# Shaping a minibinder against the ferric uptake regulation protein

The ferric uptake regulation protein belongs to a family of bacterial metal-sensing transcription regulators. The site considered here is an exposed edge of a β-sheet and the loops beside it.

Target sequence: MREKEAHQRLIDCGVRPSIQRLAIMEYLLTHFTHPTVEDVYQSLCDRIPKLSRTTVYNTLRLFSEHHVAQMITIDDHHVCYDGNTEPHVHFFCKRCGKVTDLFQERAPRMDVQRILDDGSLVDDVQLYYKGVCAECRSKVEN

Starting binder sequence: PTELQRARRLLVAFAEDILRAMSRSGARTPRAAAARVLPPPRRVRDNGVDYELRASYSEQGWLNLDIIPEDGGISQLLRVKIVPR

Here is the predicted structure of the unmutated complex.
């Protein structure tokens, strides 16, 4: 049961709880599968009446802006989310597209919130390894 | 240091050079800065391994930097989100 943890996470990060926000947060705290908006929506839509994809999108964006969750963006077309907000490296399989966590690896320290000479802001820095995952490597590739 | 750590240092150095060039470009936006300064793919050799360094700038405001070993090993992608002033 992650209901109390979900509530506390939202409060600690300055996000007002709601039934839909708590359900989405609880999903992220119980599923470390790097879900997309669609994954979250499909998991919750039968249980939460009138939940829309737009609501899920807006909620996940709100969570990332308040650091309740981490937005993972390998490219502009693949956006997913992680309820674990501790910095860590992600592995991307270029055969199947699966994203996995590499907790034993630390991302390089490039200062986020750093102001560049022209006044621009480095808002986020993400590091990914890209290769072929063990499952894909175990299949016949010829 | 491991091969991955050595490659990472090359990638970070590449990223820092590009960020510096972008901030000195005189462009009004990061997109325009990238258009002025992003280099073509280049090769670098380190400790017997040949790598390709690539840089691109996305529509979503991410500077993308890759280091790709020519021998087919694990590549690394550094994504840097830049927000204009």
């Amino acid at each position: 049961m992650r209901e109390k943890e979900a509530h506390q996470r939202l409060i600690d990060c300055g996000v007002r709880p709601s039934i839909q926000r708590l359900a989405i947060m609880e999903y992220l705290l119980t599923h470390f599968t790097h879900p997309t908006v669609e994954d979250v929506y499909q998991s919750l839509c039968d249980r939460i009446p009138k939940l829309s994809r737009t609501t899920v999108y807006n909620t996940l964006r709100l969570f990332s802006e308040h650091h309740v969750a981490q937005m993972i963006t390998i490219d502009d077309h693949h956006v997913c989310y992680d309820g674990n907000t501790e910095p860590h490296v992600h592995f991307f399989c270029k055969r199947c597209g699966k994203v996995t966590d590499l907790f034993q690896e630390r991302a390089p320290r490039m200062d986020v919130q750093r102001i560049l000479d022209d006044g621009s802001l480095v808002d986020d820095v993400q590091l990914y390894y890209k290769g072929v995952c063990a499952e894909c490597r175990s299949k016949v590739e010829n | 240091p491991t091969e991955l750590q050595r490659a990472r240092r090359l990638l970070v150095a590449f990223a820092e050079d590009i960020l510096r060039a972008m901030s000195r470009s005189g462009a009004r936006t990061p997109r325009a800065a990238a258009a002025r300064v992003l280099p073509p793919p280049r090769r670098v050799r380190d400790n017997g391994v040949d790598y390709e360094l690539r840089a691109s700038y996305s529509e979503q405001g991410w500077l993308n930097l890759d280091i790709i070993p020519e021998d087919g090993g694990i590549s690394q992608l550094l994504r840097v989100k830049i927000v204009p002033r």

The binder's fourth strand pairs with the target through backbone hydrogen bonds, from target L121 to K130, while its first helix lies across target E105, P108 and M110. Every structure and every shift in binding below is computed, and none is confirmed by experiment.

Each design edits the parent, meaning the best binder so far. Edited positions always belong to the binder.

## The first helix and its surroundings

If we swap in R to T at position 8, E to A at position 16 and V to I at position 80, does the binder hold onto the target any differently?

Prediction: Not really, so the parent stays. On the helix, T8 still touches target P108 but lacks arginine's salt bridge to target E105 and hydrogen bond to Y129. Binder A16 only grazes target M110. On the fourth strand, the larger I80 adds target V125, so gains and losses may cancel.

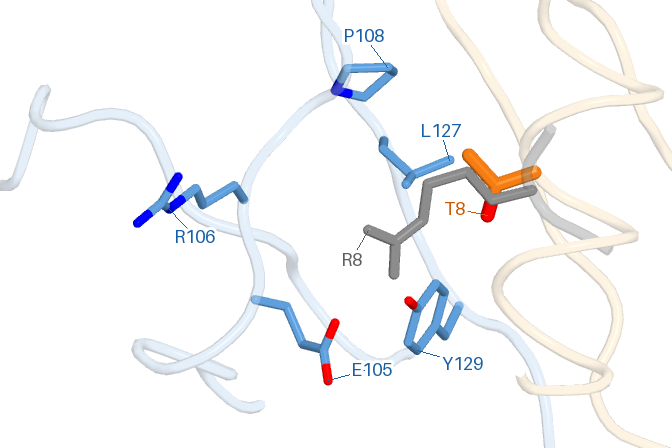
R to T at position 8 near target E105, P108 and Y129, with the old side chain gray, the new one orange and target residues blue. Throughout, dashed lines are the polar contacts of just the one model drawn; the text goes by what most predictions agree on, which may be fewer bonds.

Relative to the parent, is a design with E to I at position 16 and S to K at position 58 a tighter or a looser binder?

Prediction: Neither, and the edits are dropped. Although hydrophobic, I16 loses the contact that glutamate makes with target M110. On the second strand, K58 gives up serine's faint touch on target D76. Neither contact seems essential here.

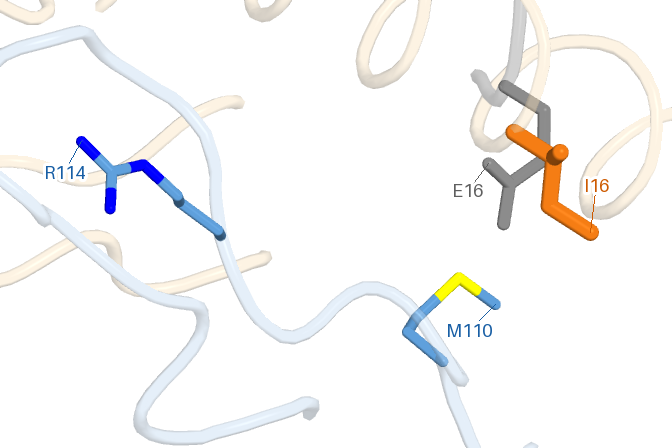
E to I at position 16, with target M110 and R114.

Would L to F at position 4, E to D at position 16 and R to A at position 85 make the binder better?

Prediction: Probably not; it looks unchanged, and the parent stays. The F4 ring settles against target Y129, which leucine only brushes, while the shorter D16 draws back from target M110. At the binder's tail, A85 meets target G119 as arginine does, suggesting that this contact needs no long side chain.

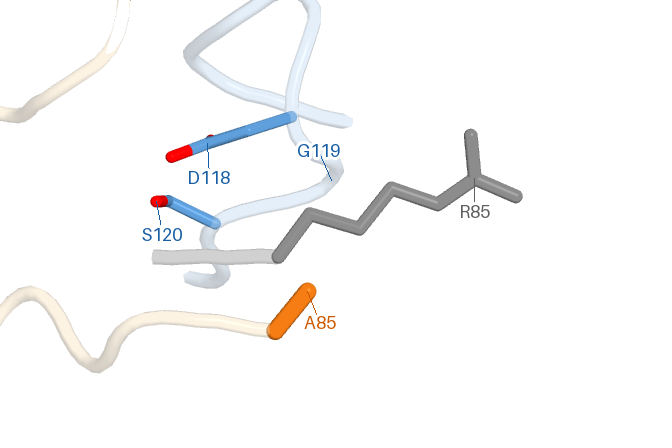
R to A at position 85 near target D118, G119 and S120, with the old binder laid onto the new pose.

With V to P at position 12 and R to H at position 24, does the binder hold on any differently?

Prediction: Not really, and neither helix edit is kept. P12 loses valine's contact with target P108, and proline generally strains a helix. H24 may compensate by hydrogen bonding to target D117, where arginine has no lasting partner.

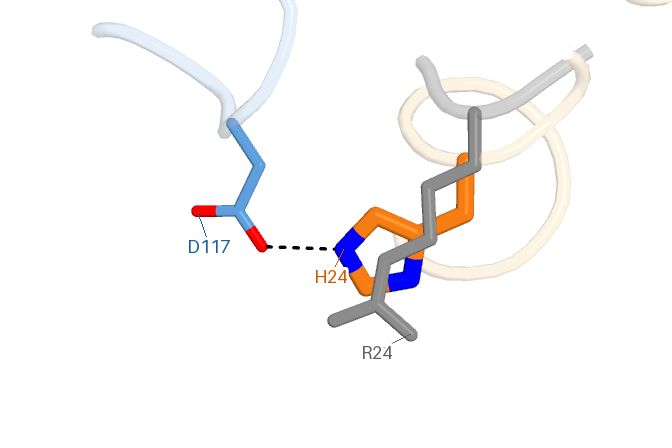
R to H at position 24, with target D117.

Is a design with R to Y at position 8, K to L at position 81 and P to L at position 84 tighter or looser than the parent?

Prediction: Far looser, so it is discarded. In the parent, R8 forms a salt bridge with target E105, strand residue K81 lies against target D123 and D124, and tail residue P84 skims target S120. Removing positive charges beside acidic residues may hurt, but the new binder cannot be placed reliably, so its contacts cannot identify the cause.

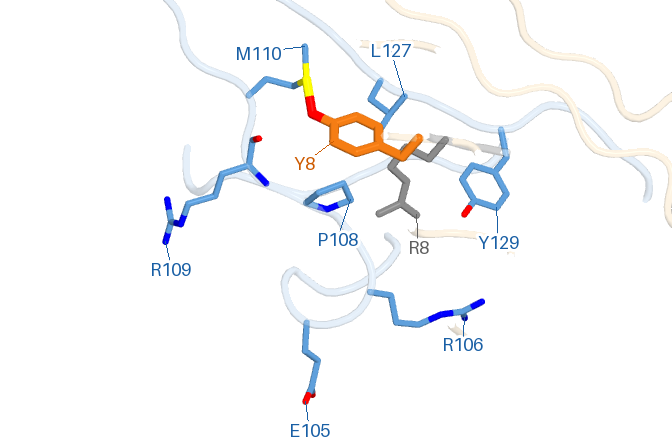
R to Y at position 8, with target E105, P108, L127 and Y129.

Would V to A at position 12 and V to R at position 80 improve the binder?

Prediction: Probably not; it looks the same, and the parent remains. The small A12 no longer reaches target P108. R80 lies along target V122 and V125 and forms a salt bridge with D111, while binder L78 loses target V125. Arginine's hydrocarbon stem can plausibly stand in for a hydrophobic side chain when its charged tip finds a partner.

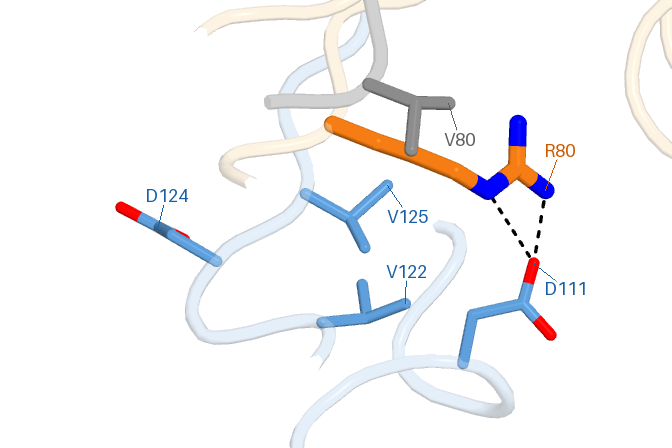
V to R at position 80, with target D111, V122 and V125.

If we introduce A to Y at position 15 and E to H at position 59, does the binder's hold change?

Prediction: Not appreciably, and both edits are left behind. Y15 rests on target M110, which alanine hardly reaches, and loop residue H59 loses a slight contact with target D76. Binder L19 gains target L116, but V12 and L78 lose contacts and V80 changes partners. The added bulk seems mainly to redistribute packing.

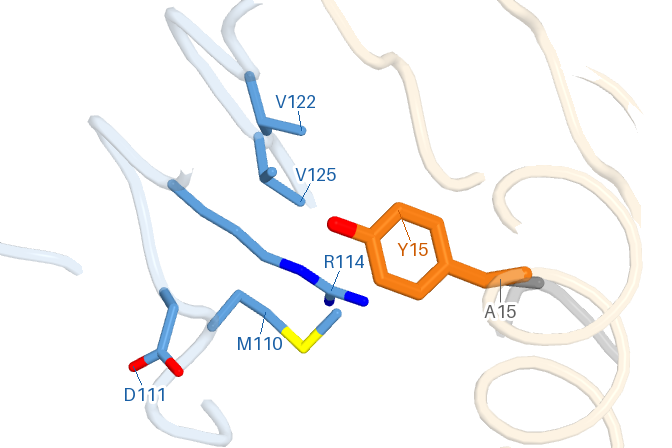
A to Y at position 15, with target M110, V122 and V125.

Do S to T at position 23 and I to V at position 74 give a tighter or a looser binder?

Prediction: Neither; affinity roughly matches the parent, which stays. On the helix, T23 leans against target I115 in place of serine's glancing contacts with target L116 and D117. Binder loop residue V74 still meets target Y129, so isoleucine's extra carbon appears dispensable.

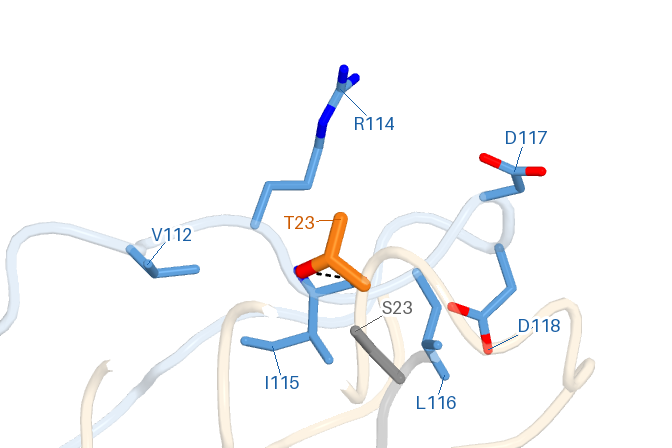
S to T at position 23, with target I115, L116 and D117.

## The paired strand and nearby residues

Would Q to K at position 60 and V to I at position 80 make the binder better?

Prediction: Probably, yes, and this design becomes the parent. Where valine touches only target V122, I80 also reaches target M110 and V125. Loop residue K60 brushes target D76, whereas glutamine has no stable contact. Fuller hydrophobic packing is a plausible explanation, but the edits arrive together, and I80 brings no net gain in the first design.

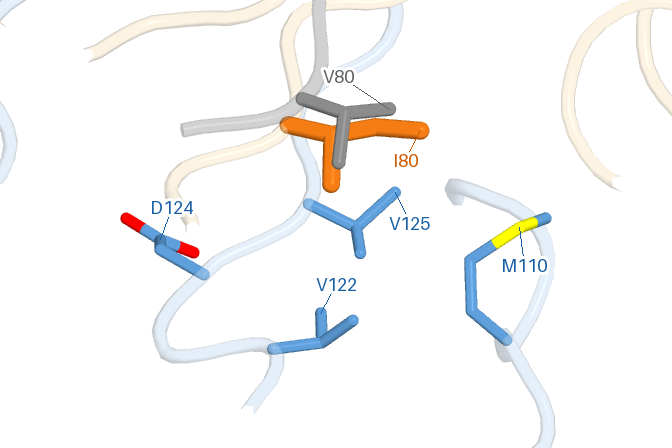
V to I at position 80, with target M110, V122 and V125.

If we swap in L to R at position 4, A to F at position 15 and K to L at position 81, does the binder hold on differently?

Prediction: Not really, so the parent stands. R4 gains a salt bridge to target E105, and binder S58 and K60 hydrogen bond to target D76. However, F15 finds no steady partner and I80 loses target V122. L81 retains lysine's backbone bonds to target D123 and D124, suggesting that this edit alone does not explain the large drop seen earlier.

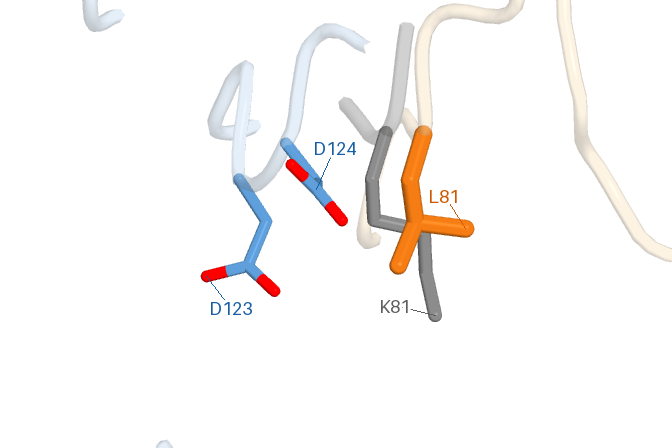
K to L at position 81, with target D123 and D124.

Relative to the parent, is a design with K to A at position 60, I to V at position 80 and I to V at position 82 tighter or looser?

Prediction: Neither, and the parent keeps its place. A60 and V82 preserve light contacts, with target D76 and with target S120 and L121 respectively. V80 loses target V125 but keeps M110 and V122, while binder S58 gains a hydrogen bond to target D76. Valine's return without a clear cost cautions against crediting I80 alone for the earlier gain.

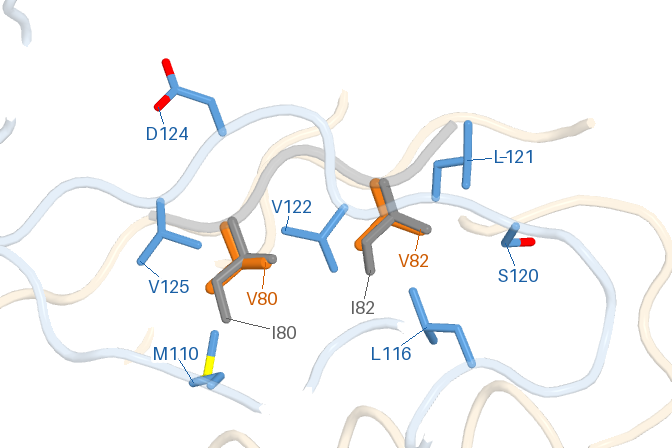
I to V at positions 80 and 82, with target M110, S120, L121, V122 and V125.

Would V to Y at position 12, W to L at position 62 and R to L at position 85 make the binder better?

Prediction: Probably not; it looks worse and is set aside. Y12 adds a hydrogen bond to the backbone of target P108, and L85 stays against target G119. On the third strand, though, L62 loses tryptophan's contacts with target D124 and Q126, and binder L78 parts from target P108. Loss of the broad ring is a likely cause, although no design isolates it.

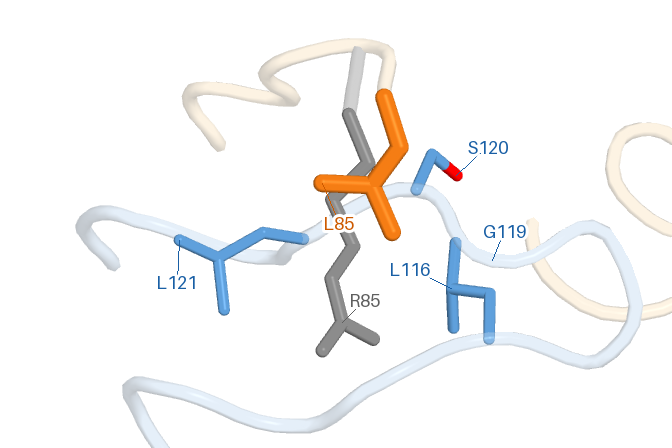
R to L at position 85, with target G119, S120 and L121.

With E to Y at position 16, G to E at position 73 and R to S at position 79, is the binder's hold any different?

Prediction: Not really, and the parent carries on. S79 keeps its backbone pairing with target Q126 but loses arginine's salt bridge to target D76 and its packing against T73 and Y128. New contacts may offset this: Y16 lies against target M110 and V112, and loop residue E73 forms a salt bridge with target R137.

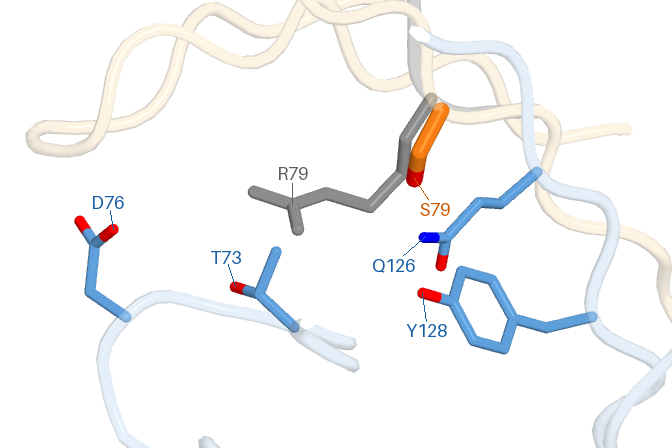
R to S at position 79, with target T73, D76, Q126 and Y128.

## The loop at position 60 and the sheet beside it

Do Q to E at position 5, Y to F at position 57 and K to L at position 60 make a tighter or a looser binder?

Prediction: Tighter, and all three edits pass into the new parent. L60 nestles against target D76, which lysine only skims, and hydrogen bonds to it through the backbone. Binder S58 also bonds to target D76. Similar bonds appear earlier without a gain, so leucine's packing may matter. Positions 5 and 57 make no steady target contact before or after, but could act indirectly.

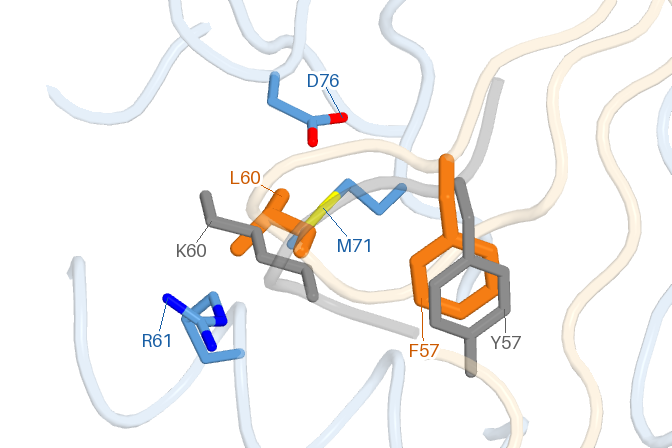
K to L at position 60 and Y to F at position 57, with target R61, M71 and D76.

Would L to S at position 19 and R to K at position 79 improve the binder?

Prediction: Probably not; it looks worse, and the parent stays. The small, polar S19 largely gives up leucine's packing against target I115. K79 keeps the positive charge and the contacts with target T73 and Y128, yet loses the salt bridge to target D76. Binder S58 and L60 also lose their hydrogen bonds to that aspartate. Either edit could be responsible.

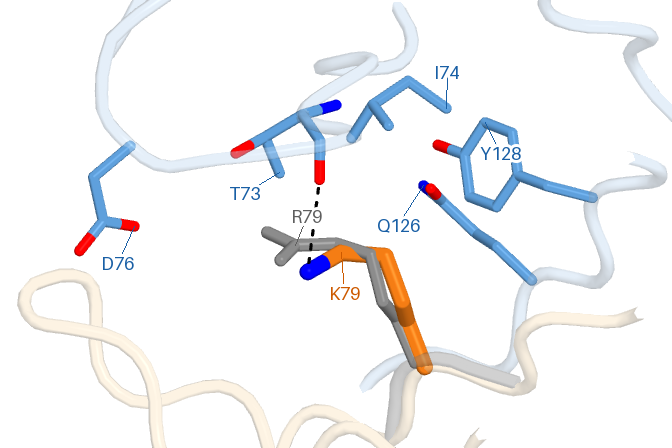
R to K at position 79, with target T73, D76 and Y128.

If we swap in Q to R at position 76 and L to F at position 77, does the binder hold on any differently?

Prediction: Yes, it loses hold, and the edits are dropped. Both strand positions keep their partners: binder R76 meets target Y129, and F77 meets target I74 and Y128 while adding K130. Farther away, binder S58 and L60 lose their hydrogen bonds to target D76, as does S23 to target I115. The larger side chains may shift how the binder sits.

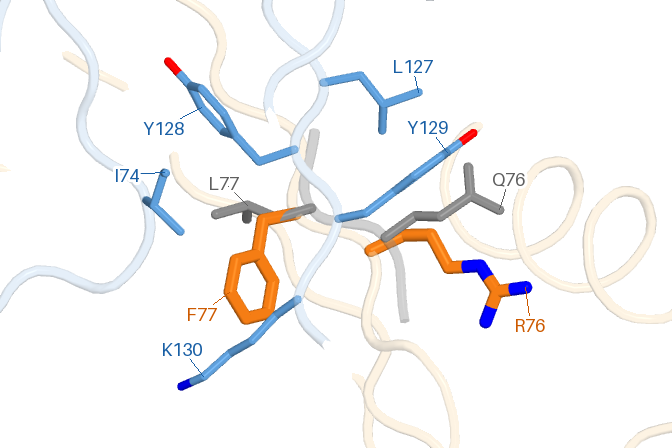
L to F at position 77 and Q to R at position 76, with target I74, Y128, Y129 and K130.

Relative to the parent, is a design with V to T at position 12, E to A at position 16 and L to S at position 60 tighter or looser?

Prediction: Much looser, so the parent remains. Along the helix, T12 loses target P108, A16 loses target M110, and binder L19 and S23 release target I115. Binder S60 and S58 also let go of target D76. Other designs tolerate edits at positions 12 and 16, so the cause may be the loss of L60, or the weakening of helix and loop together.

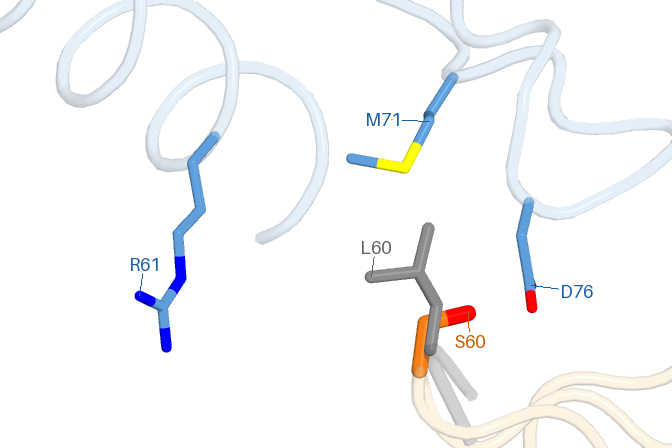
L to S at position 60, with target R61, M71 and D76.

Would S to D at position 75, K to R at position 81 and V to Y at position 83 make the binder better?

Prediction: Probably not; it looks unchanged and is not kept. Binder D75 and R81 add salt bridges to target K94 and D123 respectively, and Y83 rests on target D123 as valine does. Backbone pairing persists, while binder S23 loses its bond to target I115. Salt bridges may add little here because charged groups must shed water to form them.

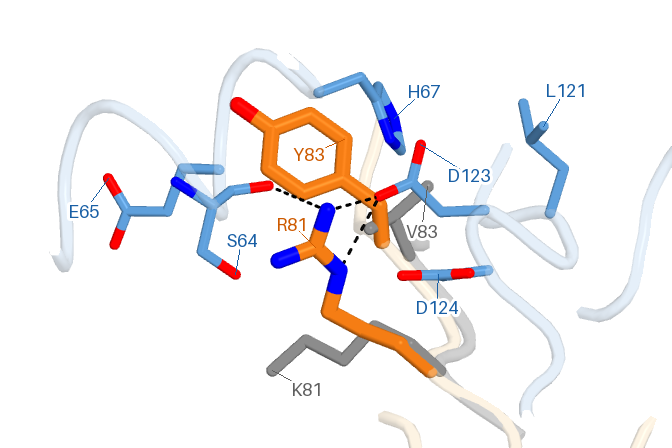
K to R at position 81 and V to Y at position 83, with target S64, L121, D123 and D124.

## The whole interface

The best design overall carries Q to E at position 5, Y to F at position 57, Q to L at position 60 and V to I at position 80. It is predicted to bind far better than the starting binder, with a confidently modelled interface.

Final binder sequence: PTELERARRLLVAFAEDILRAMSRSGARTPRAAAARVLPPPRRVRDNGVDYELRASFSELGWLNLDIIPEDGGISQLLRIKIVPR

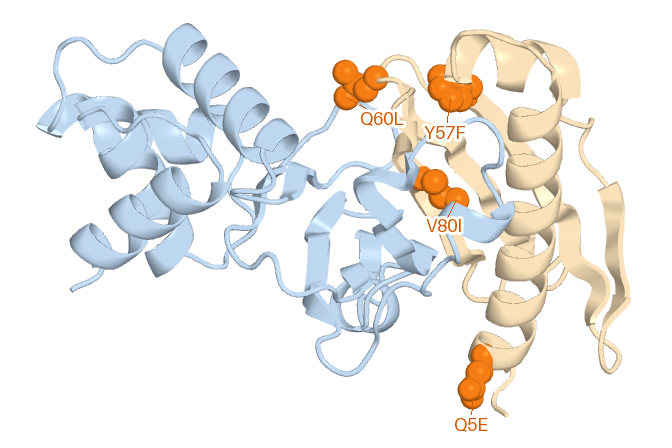
The final complex, with the target pale blue, the binder pale orange and side chains that differ from the start as orange spheres.

The predictions favor a binder that extends the target's sheet through backbone bonds at positions 75, 77, 79, 81 and 83. Several of these accept different side chains. Around that pairing, the favored design uses medium-sized hydrophobic residues at 77, 78 and 80, and a broad tryptophan ring at 62 over target D124 and Q126.

They also favor support on both flanks. On one, binder S58, L60 and R79 surround target D76 with hydrogen bonds, packing and a salt bridge. On the other, the helix offers R8 to target E105 and the hydrophobic V12 and L19 to target P108 and I115, while position 16 accepts varied chemistry.

Because edits come in groups, the warnings are inferences. The predictions argue against shrinking binder W62, enlarging positions 76 and 77 together, or replacing R8, K81 and P84 at once with bulky uncharged residues. They also disfavor small polar residues at 19 or 60 in combinations that weaken both flanks.